# Designing a minibinder against Coccomyxa Mediator subunit 18

The target is Mediator of RNA polymerase II transcription subunit 18, from Coccomyxa.

Target sequence: MECKASGVLDTTKDESALTSLQERLSCISGEHLAPFKQLEILLLGPSYTSNTKGPELRLVQQLKEPDTAQHKKGSSAWKVRHEGMPLRGKGAADLPATVRVVAESSCSGADIIGFWAALGFQRRYSMVKEGFCVSCYLDDHFVHVAVVRVCKEGTGGAAGEQVAPGCWLVEATTAATEGQHAAAAGAIGKLAELLEPLVVLQKQ

Starting binder: MTVEELLKKVGYKIDENGEIVAIDPDKDEVKNYYIGQLSLAYKLKSKGLVSEEIIKKAKELIEENKDEIEEYAK

All structures here are computer models, and every effect on binding is predicted from them rather than measured.

## The binder's loop and helices around position 50

The p.Val50Asp variant's predicted affinity for the target decreases sharply. Binder Val50 lies in the loop between the second and third helices, grazing target Tyr48, Pro55 and Phe121. A carboxylate is probably unwelcome among these rings, although the model cannot place the variant reliably.

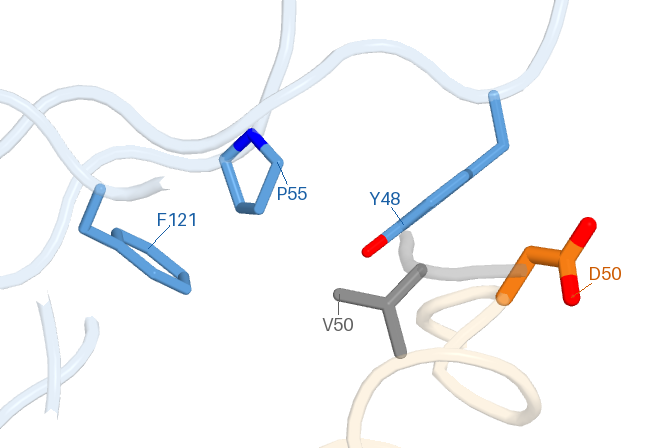
The p.Val50Asp site beside target Tyr48, Pro55 and Phe121, with the old side chain gray, the new one orange and target residues blue. Each close-up shows one of several predicted models, with close polar atoms joined by dashes; a bond that most other predictions lack is treated as absent in the text.

With p.Gly48Ile and p.Leu61Tyr together, predicted binding is diminished. Binder Gly48, in the same loop, only brushes target Tyr48, while Leu61, on the third helix, rests against target Phe115, Ala118 and Leu119. Isoleucine may restrict the loop, or tyrosine may fit poorly, but the variant's placement is too uncertain to tell.

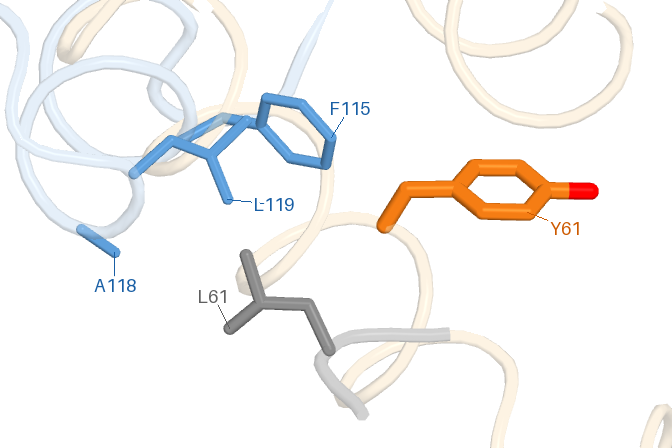
The p.Leu61Tyr site with target Phe115, Ala118 and Leu119, the variant overlaid on the earlier design's pose.

Once p.Gly36Met and p.Ala58Phe are introduced, binding is expected to fall far below that of the running best, still the starting design. The backbone of binder Gly36, in the second helix, hydrogen-bonds to target Ser105, and Ala58, in the third, meets target Leu119. Both mutations add bulk where the proteins come close, so crowding is plausible, though no dependable bound arrangement emerges.

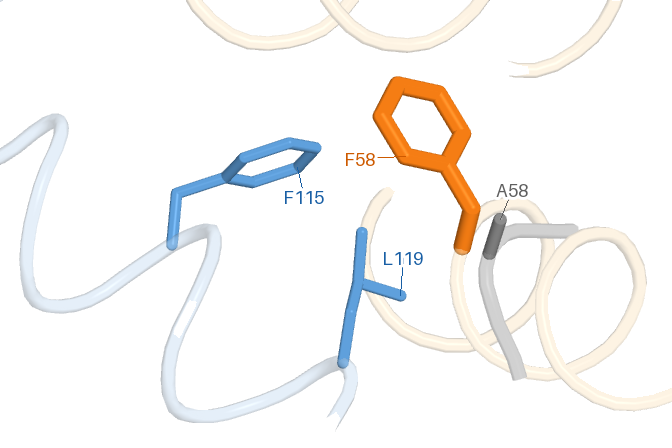
The p.Ala58Phe site with target Phe115 and Leu119.

## The face of the binder's second helix

Per the model, p.Leu40Met probably enhances recognition of the target. Binder Leu40 sits against target Val80, Ala103 and Ser105, on the strands, and Trp116, on a helix. Methionine keeps these partners and also reaches target Leu57, Arg81 and Glu104, suggesting that a longer, unbranched chain fills this site better. Nearby, binder Val30 gains contact with target Cys107 and Ser108, and binder Lys31 forms a backbone hydrogen bond with target Ser106. This variant becomes the running best.

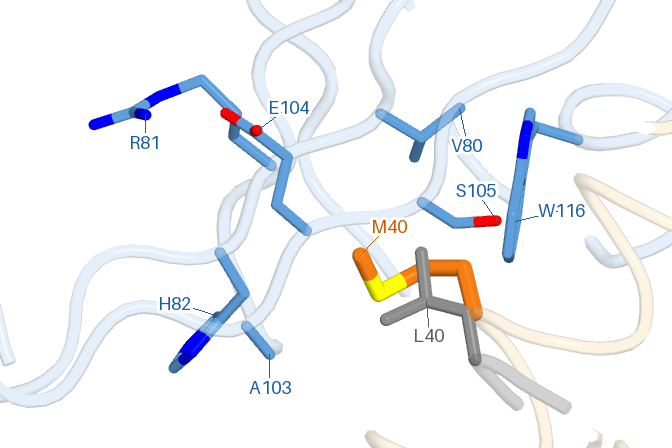
The p.Leu40Met site among target Val80, Arg81, His82, Ala103, Glu104, Ser105 and Trp116.

The variant carrying p.Gln37Ser and p.Lys47Leu shows a large increase in predicted affinity. Binder Ser37 gives up glutamine's contact with target Ile112 but still touches Phe115 and Trp116 and keeps the hydrogen bond to Trp116. Binder position 47 is marginal with either residue, skimming target Ala103.

Binder Tyr33 and Ala58 now both reach target Phe115, and binder Lys43 hydrogen-bonds to the backbone of target Glu104, although binder Lys31 loses backbone hydrogen bonds. A smaller residue at 37 may let the helices settle closer, but this pair alone cannot assign the credit. Both mutations are carried forward.

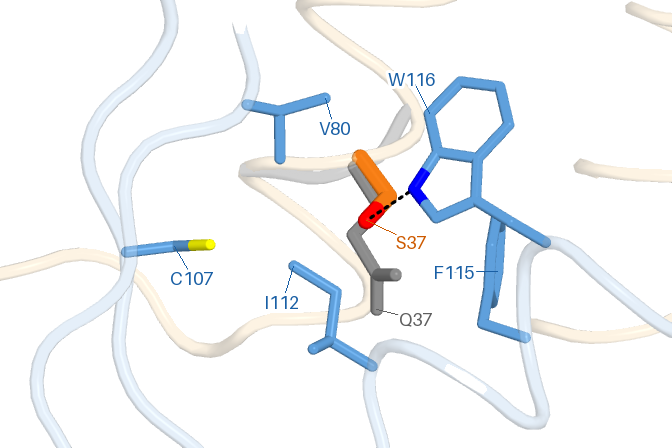
The p.Gln37Ser site with target Val80, Cys107, Ile112, Phe115 and Trp116.

With p.Tyr33Phe and p.Leu38Pro, predicted binding is greatly diminished. Binder Tyr33 lies along target Cys107, Ser108, Gly109, Asp111, Ile112 and Phe115, whereas binder Leu38 has no persistent partner. Proline lacks the amide hydrogen that a helix needs and may distort this one. The model cannot settle on a placement, and the cost of losing the tyrosine hydroxyl remains unknown.

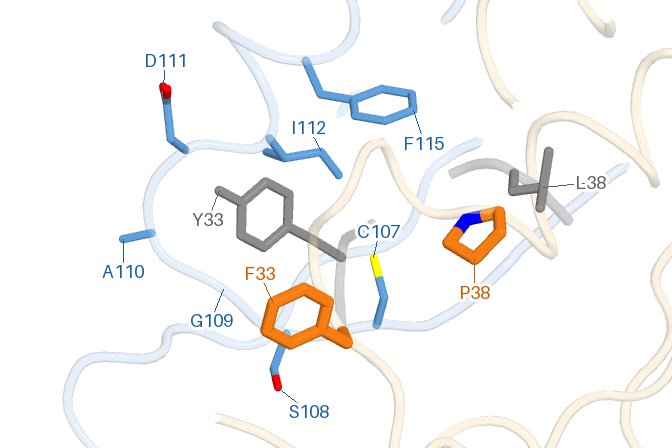
The p.Tyr33Phe and p.Leu38Pro variant overlaid on the earlier design's pose, near target Cys107 through Ile112 and Phe115.

Combining p.Ser37Leu and p.Leu44Ile is expected to weaken binding greatly relative to the running best. Leucine at binder position 37 adds bulk and cannot make a side-chain hydrogen bond to target Trp116. Binder Leu44 touches target His82 and Trp116, and isoleucine moves its branch closer to the backbone. Either could spoil the fit, and the variant's position on the target is uncertain.

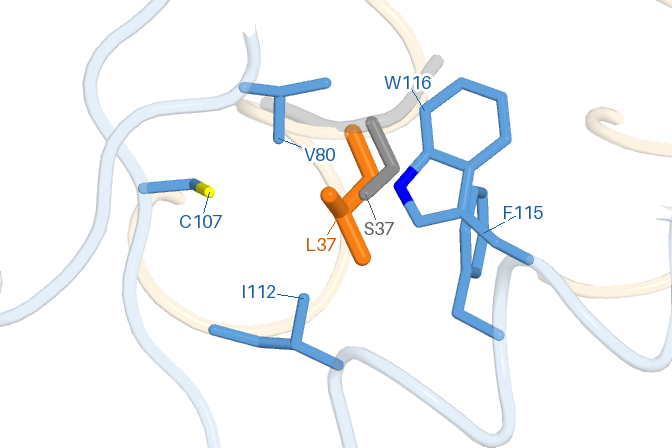
The p.Ser37Leu site with target Val80, Cys107, Ile112, Phe115 and Trp116.

Per the model, p.Tyr34Phe with p.Ser46Lys probably enhances recognition. Either ring at binder position 34 leans on target Phe115, so the hydroxyl appears dispensable. Neither residue at binder position 46 contacts the target consistently. Lysine generally suits a helix better than serine, but the contacts do not explain the gain. Both mutations join the running best.

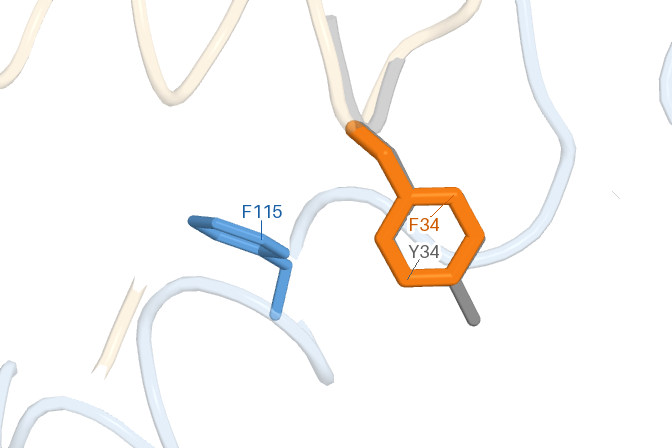
The p.Tyr34Phe site beside target Phe115.

## The binder's loops and the patch around target Phe115

The p.Ser51Leu variant's predicted affinity is maintained. Both serine and leucine at this binder loop position touch target Tyr48, and the extra hydrocarbon finds no new partner. The running best keeps Ser51.

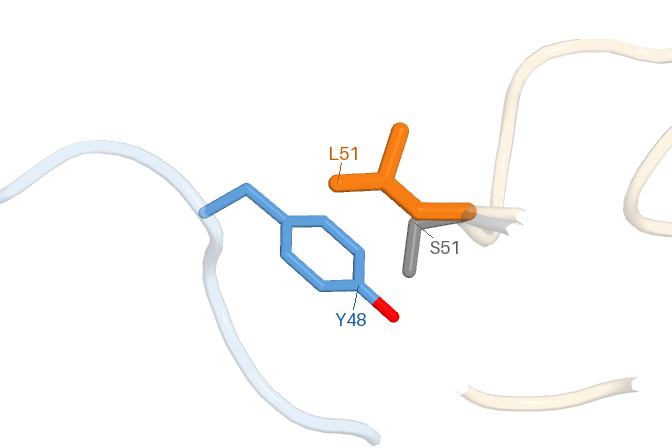
The p.Ser51Leu site beside target Tyr48.

With p.Lys31Glu and p.Leu61Glu, predicted binding is strongly diminished. Binder position 31 hydrogen-bonds to target Ser108 through its backbone, and glutamate preserves this. Binder Glu61 still meets target Phe115 and Ala118 but loses Leu119, which binder Lys57 now touches. Binder Val30 and Lys43 also lose contacts. A charge against the nonpolar target helix is a likely cause, though the two mutations are not separated.

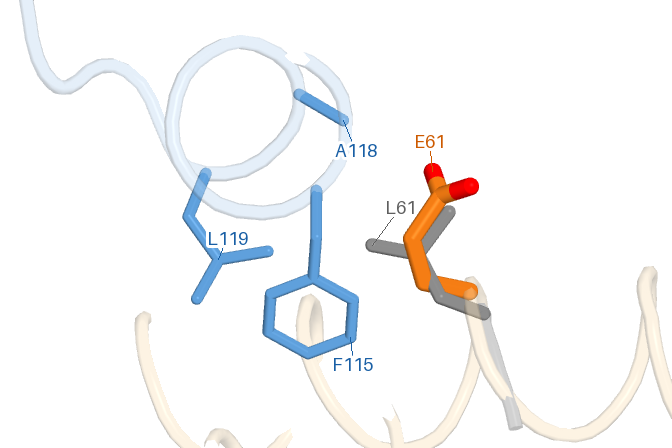
The p.Leu61Glu site with target Phe115, Ala118 and Leu119.

Once p.Leu47His and p.Ala58Ser are introduced, binding is expected to stay level with the running best. Binder position 47 remains peripheral, trading glancing contact with target His82 and Ala103 for a brush with Val101. Binder Ser58 retains target Phe115 but loses Leu119. A small polar residue seems tolerable there, at least in this pairing. Neither mutation is kept.

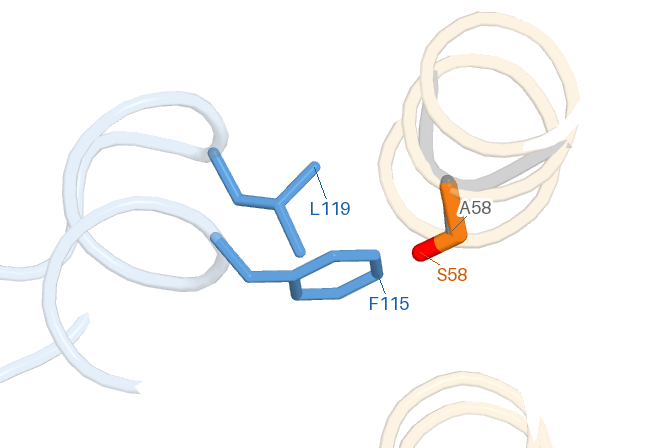
The p.Ala58Ser site with target Phe115 and Leu119.

Per the model, the reversion p.Ser37Gln probably impairs recognition severely. Glutamine regains target Ile112 and keeps the hydrogen bond to Trp116, but binder Ala58 loses target Phe115, alongside smaller rearrangements elsewhere. This single mutation shows that the model prefers serine here, and it supports the idea that a longer side chain holds the binder's helices away from the target. Touching more residues locally need not improve the whole interface.

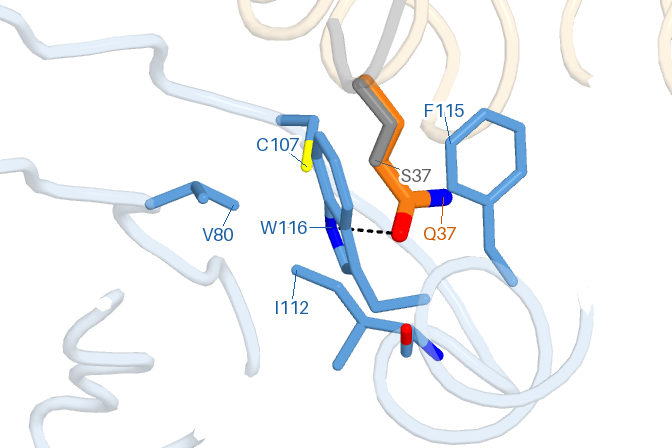
The p.Ser37Gln site with target Val80, Cys107, Ile112, Phe115 and Trp116.

The p.Val50Asn variant's predicted affinity drops steeply. Binder Asn50 grazes only target Tyr48, leaving Pro55 and Phe121. Its binder neighbours shift too: Leu44 loses target Trp116, Leu49 loses target Pro55, and Ser51 loses target Tyr48. New contacts, including a salt bridge from binder Glu29 to target Lys72, do not compensate. Since neutral asparagine and charged aspartate both fare badly, valine's nonpolar shape probably matters, perhaps by organizing the loop.

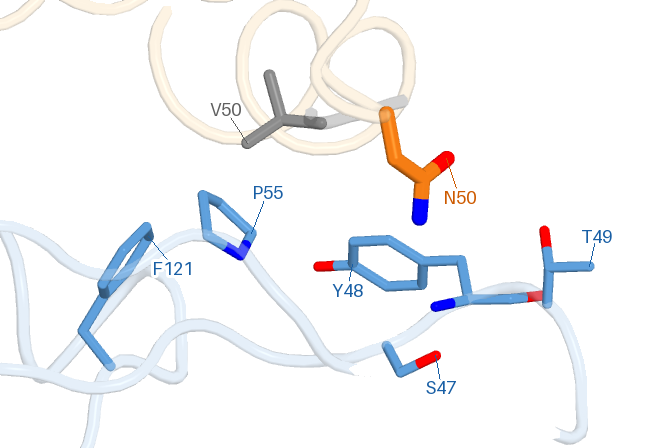
The p.Val50Asn site with target Ser47, Tyr48, Thr49, Pro55 and Phe121.

With p.Asn32Leu and p.Lys57Trp, predicted binding is greatly diminished. Binder residue 32, just before the second helix, barely reaches target Cys107 and Ser108 in either form. Binder Trp57 makes firmer contact with target Leu119 than lysine does, yet binder Lys43 loses target Ala103 and binder Tyr72 stops resting on target Ser108. These modest shifts do not clearly account for so large a drop.

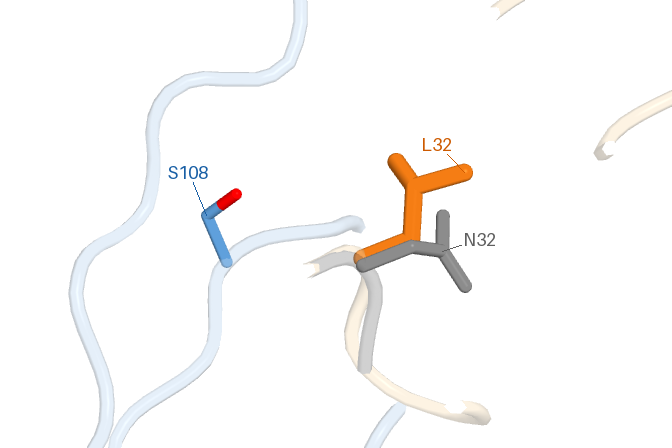
The p.Asn32Leu site beside target Ser108.

## Along the target's strands and helix

Introducing p.Gly36Ala and p.Ala58Leu is expected to leave binding far below the running best. Binder Ala36 touches target Cys107, but glycine's backbone hydrogen bond to target Ser105 is gone. Binder Leu58 keeps target Phe115 and Leu119. Meanwhile, binder Met40, Lys43 and Leu44 lose target Ser105, Ala103 and Trp116, respectively, as though the added bulk props the helix away. Positions 36 and 58 again grow together, so either could be responsible.

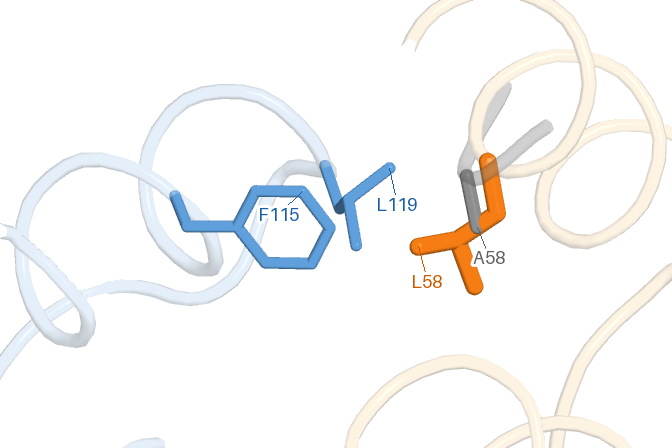
The p.Ala58Leu site with target Phe115 and Leu119.

Per the model, p.Asn32Glu probably impairs recognition substantially. The residue's own light contact with target Cys107 and Ser108 is unchanged. However, binder Tyr33 loses target Phe115, despite new hydrogen bonds from binder Lys31 and Tyr72 to target Ser106 and Ser108. Asparagine often caps the start of a helix, and such a role could explain why both variants replacing it fare poorly, though this is an inference.

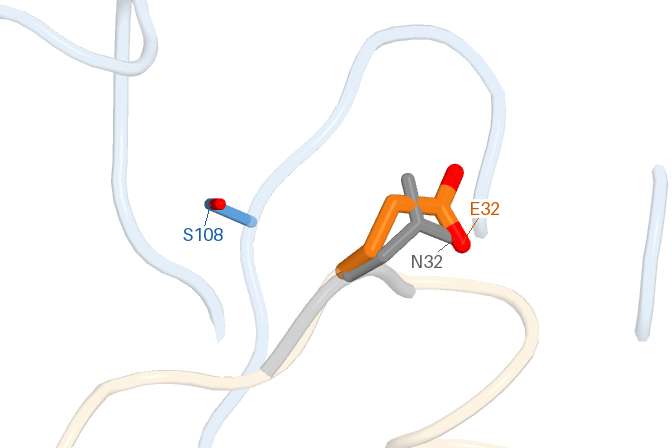
The p.Asn32Glu site beside target Ser108.

The variant with p.Leu44His and p.Leu49Phe has a much lower predicted affinity. Binder Leu44 and Leu49 flank target His82, also touching target Trp116 and Pro55, respectively. Rigid rings, one of them polar, may fit these spaces less well than leucines do, but the model offers no trustworthy placement to check this.

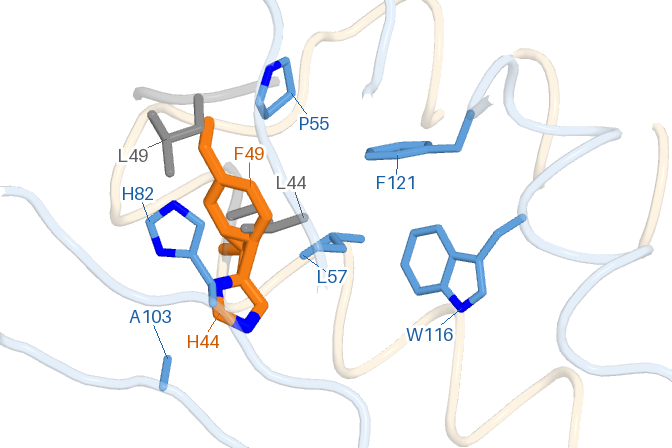
The p.Leu44His and p.Leu49Phe sites with target Pro55, Leu57, His82, Ala103, Trp116 and Phe121.

With p.Ser37Met and p.Leu38Phe, predicted binding is sharply diminished. Binder Met37 reaches further, adding target Val80, Cys107 and Ile112, but forfeits the hydrogen bond to Trp116. Binder position 38 only skims target Phe115 with either residue. Binder Ala41 and Leu44 gain contacts, while Val30, Tyr33 and Met40 lose some. The result fits a preference for a small residue at 37, although Phe38 may contribute.

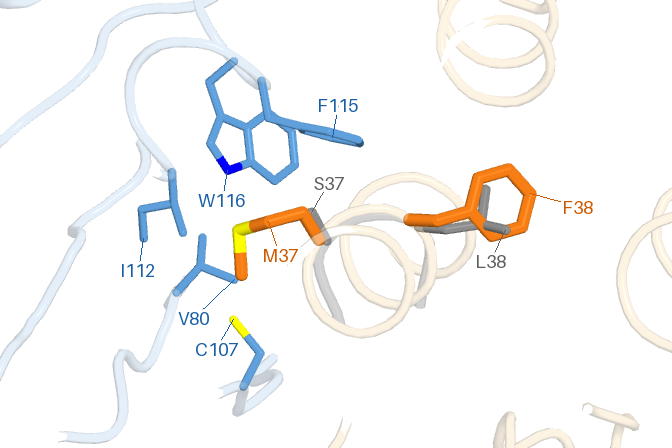
The p.Ser37Met and p.Leu38Phe sites with target Val80, Cys107, Ile112, Phe115 and Trp116.

## What the target wants from a binder

The best design overall carries p.Tyr34Phe, p.Gln37Ser, p.Leu40Met, p.Ser46Lys and p.Lys47Leu. It is predicted to bind far better than the starting design, with a confidently modelled interface.

Final binder: MTVEELLKKVGYKIDENGEIVAIDPDKDEVKNYFIGSLSMAYKLKKLGLVSEEIIKKAKELIEENKDEIEEYAK

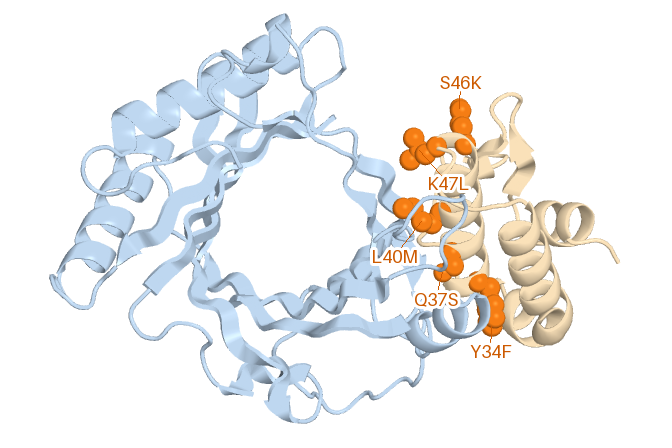
The whole final complex, with the target pale blue, the binder pale orange and side chains that differ from the start shown as orange spheres.

The predictions favor a binder whose second helix lies close against the target's strands and its Phe115–Trp116 helix. The clearest preferences are a long, flexible, nonpolar methionine at binder position 40, reaching across the strands, and a small serine at 37, hydrogen-bonding to target Trp116. Aromatic rings at binder positions 33 and 34 meet target Phe115, with Tyr33 also covering the adjoining target loop.

Around this core, the predictions favor retaining binder Val50 and Asn32, even though both touch the target only lightly. On evidence from paired mutations, they also favor binder leucines at 44 and 49 around target His82, Leu61 against target Phe115, Ala118 and Leu119, glycine at 36 and a small residue at 58. Binder positions 47 and 51 appear more forgiving.

The predictions argue against longer side chains at binder position 37, aspartate or asparagine at 50, and glutamate at 32. Less directly, they discourage added bulk at 36 and 58, a charge at 61, and proline within the second helix.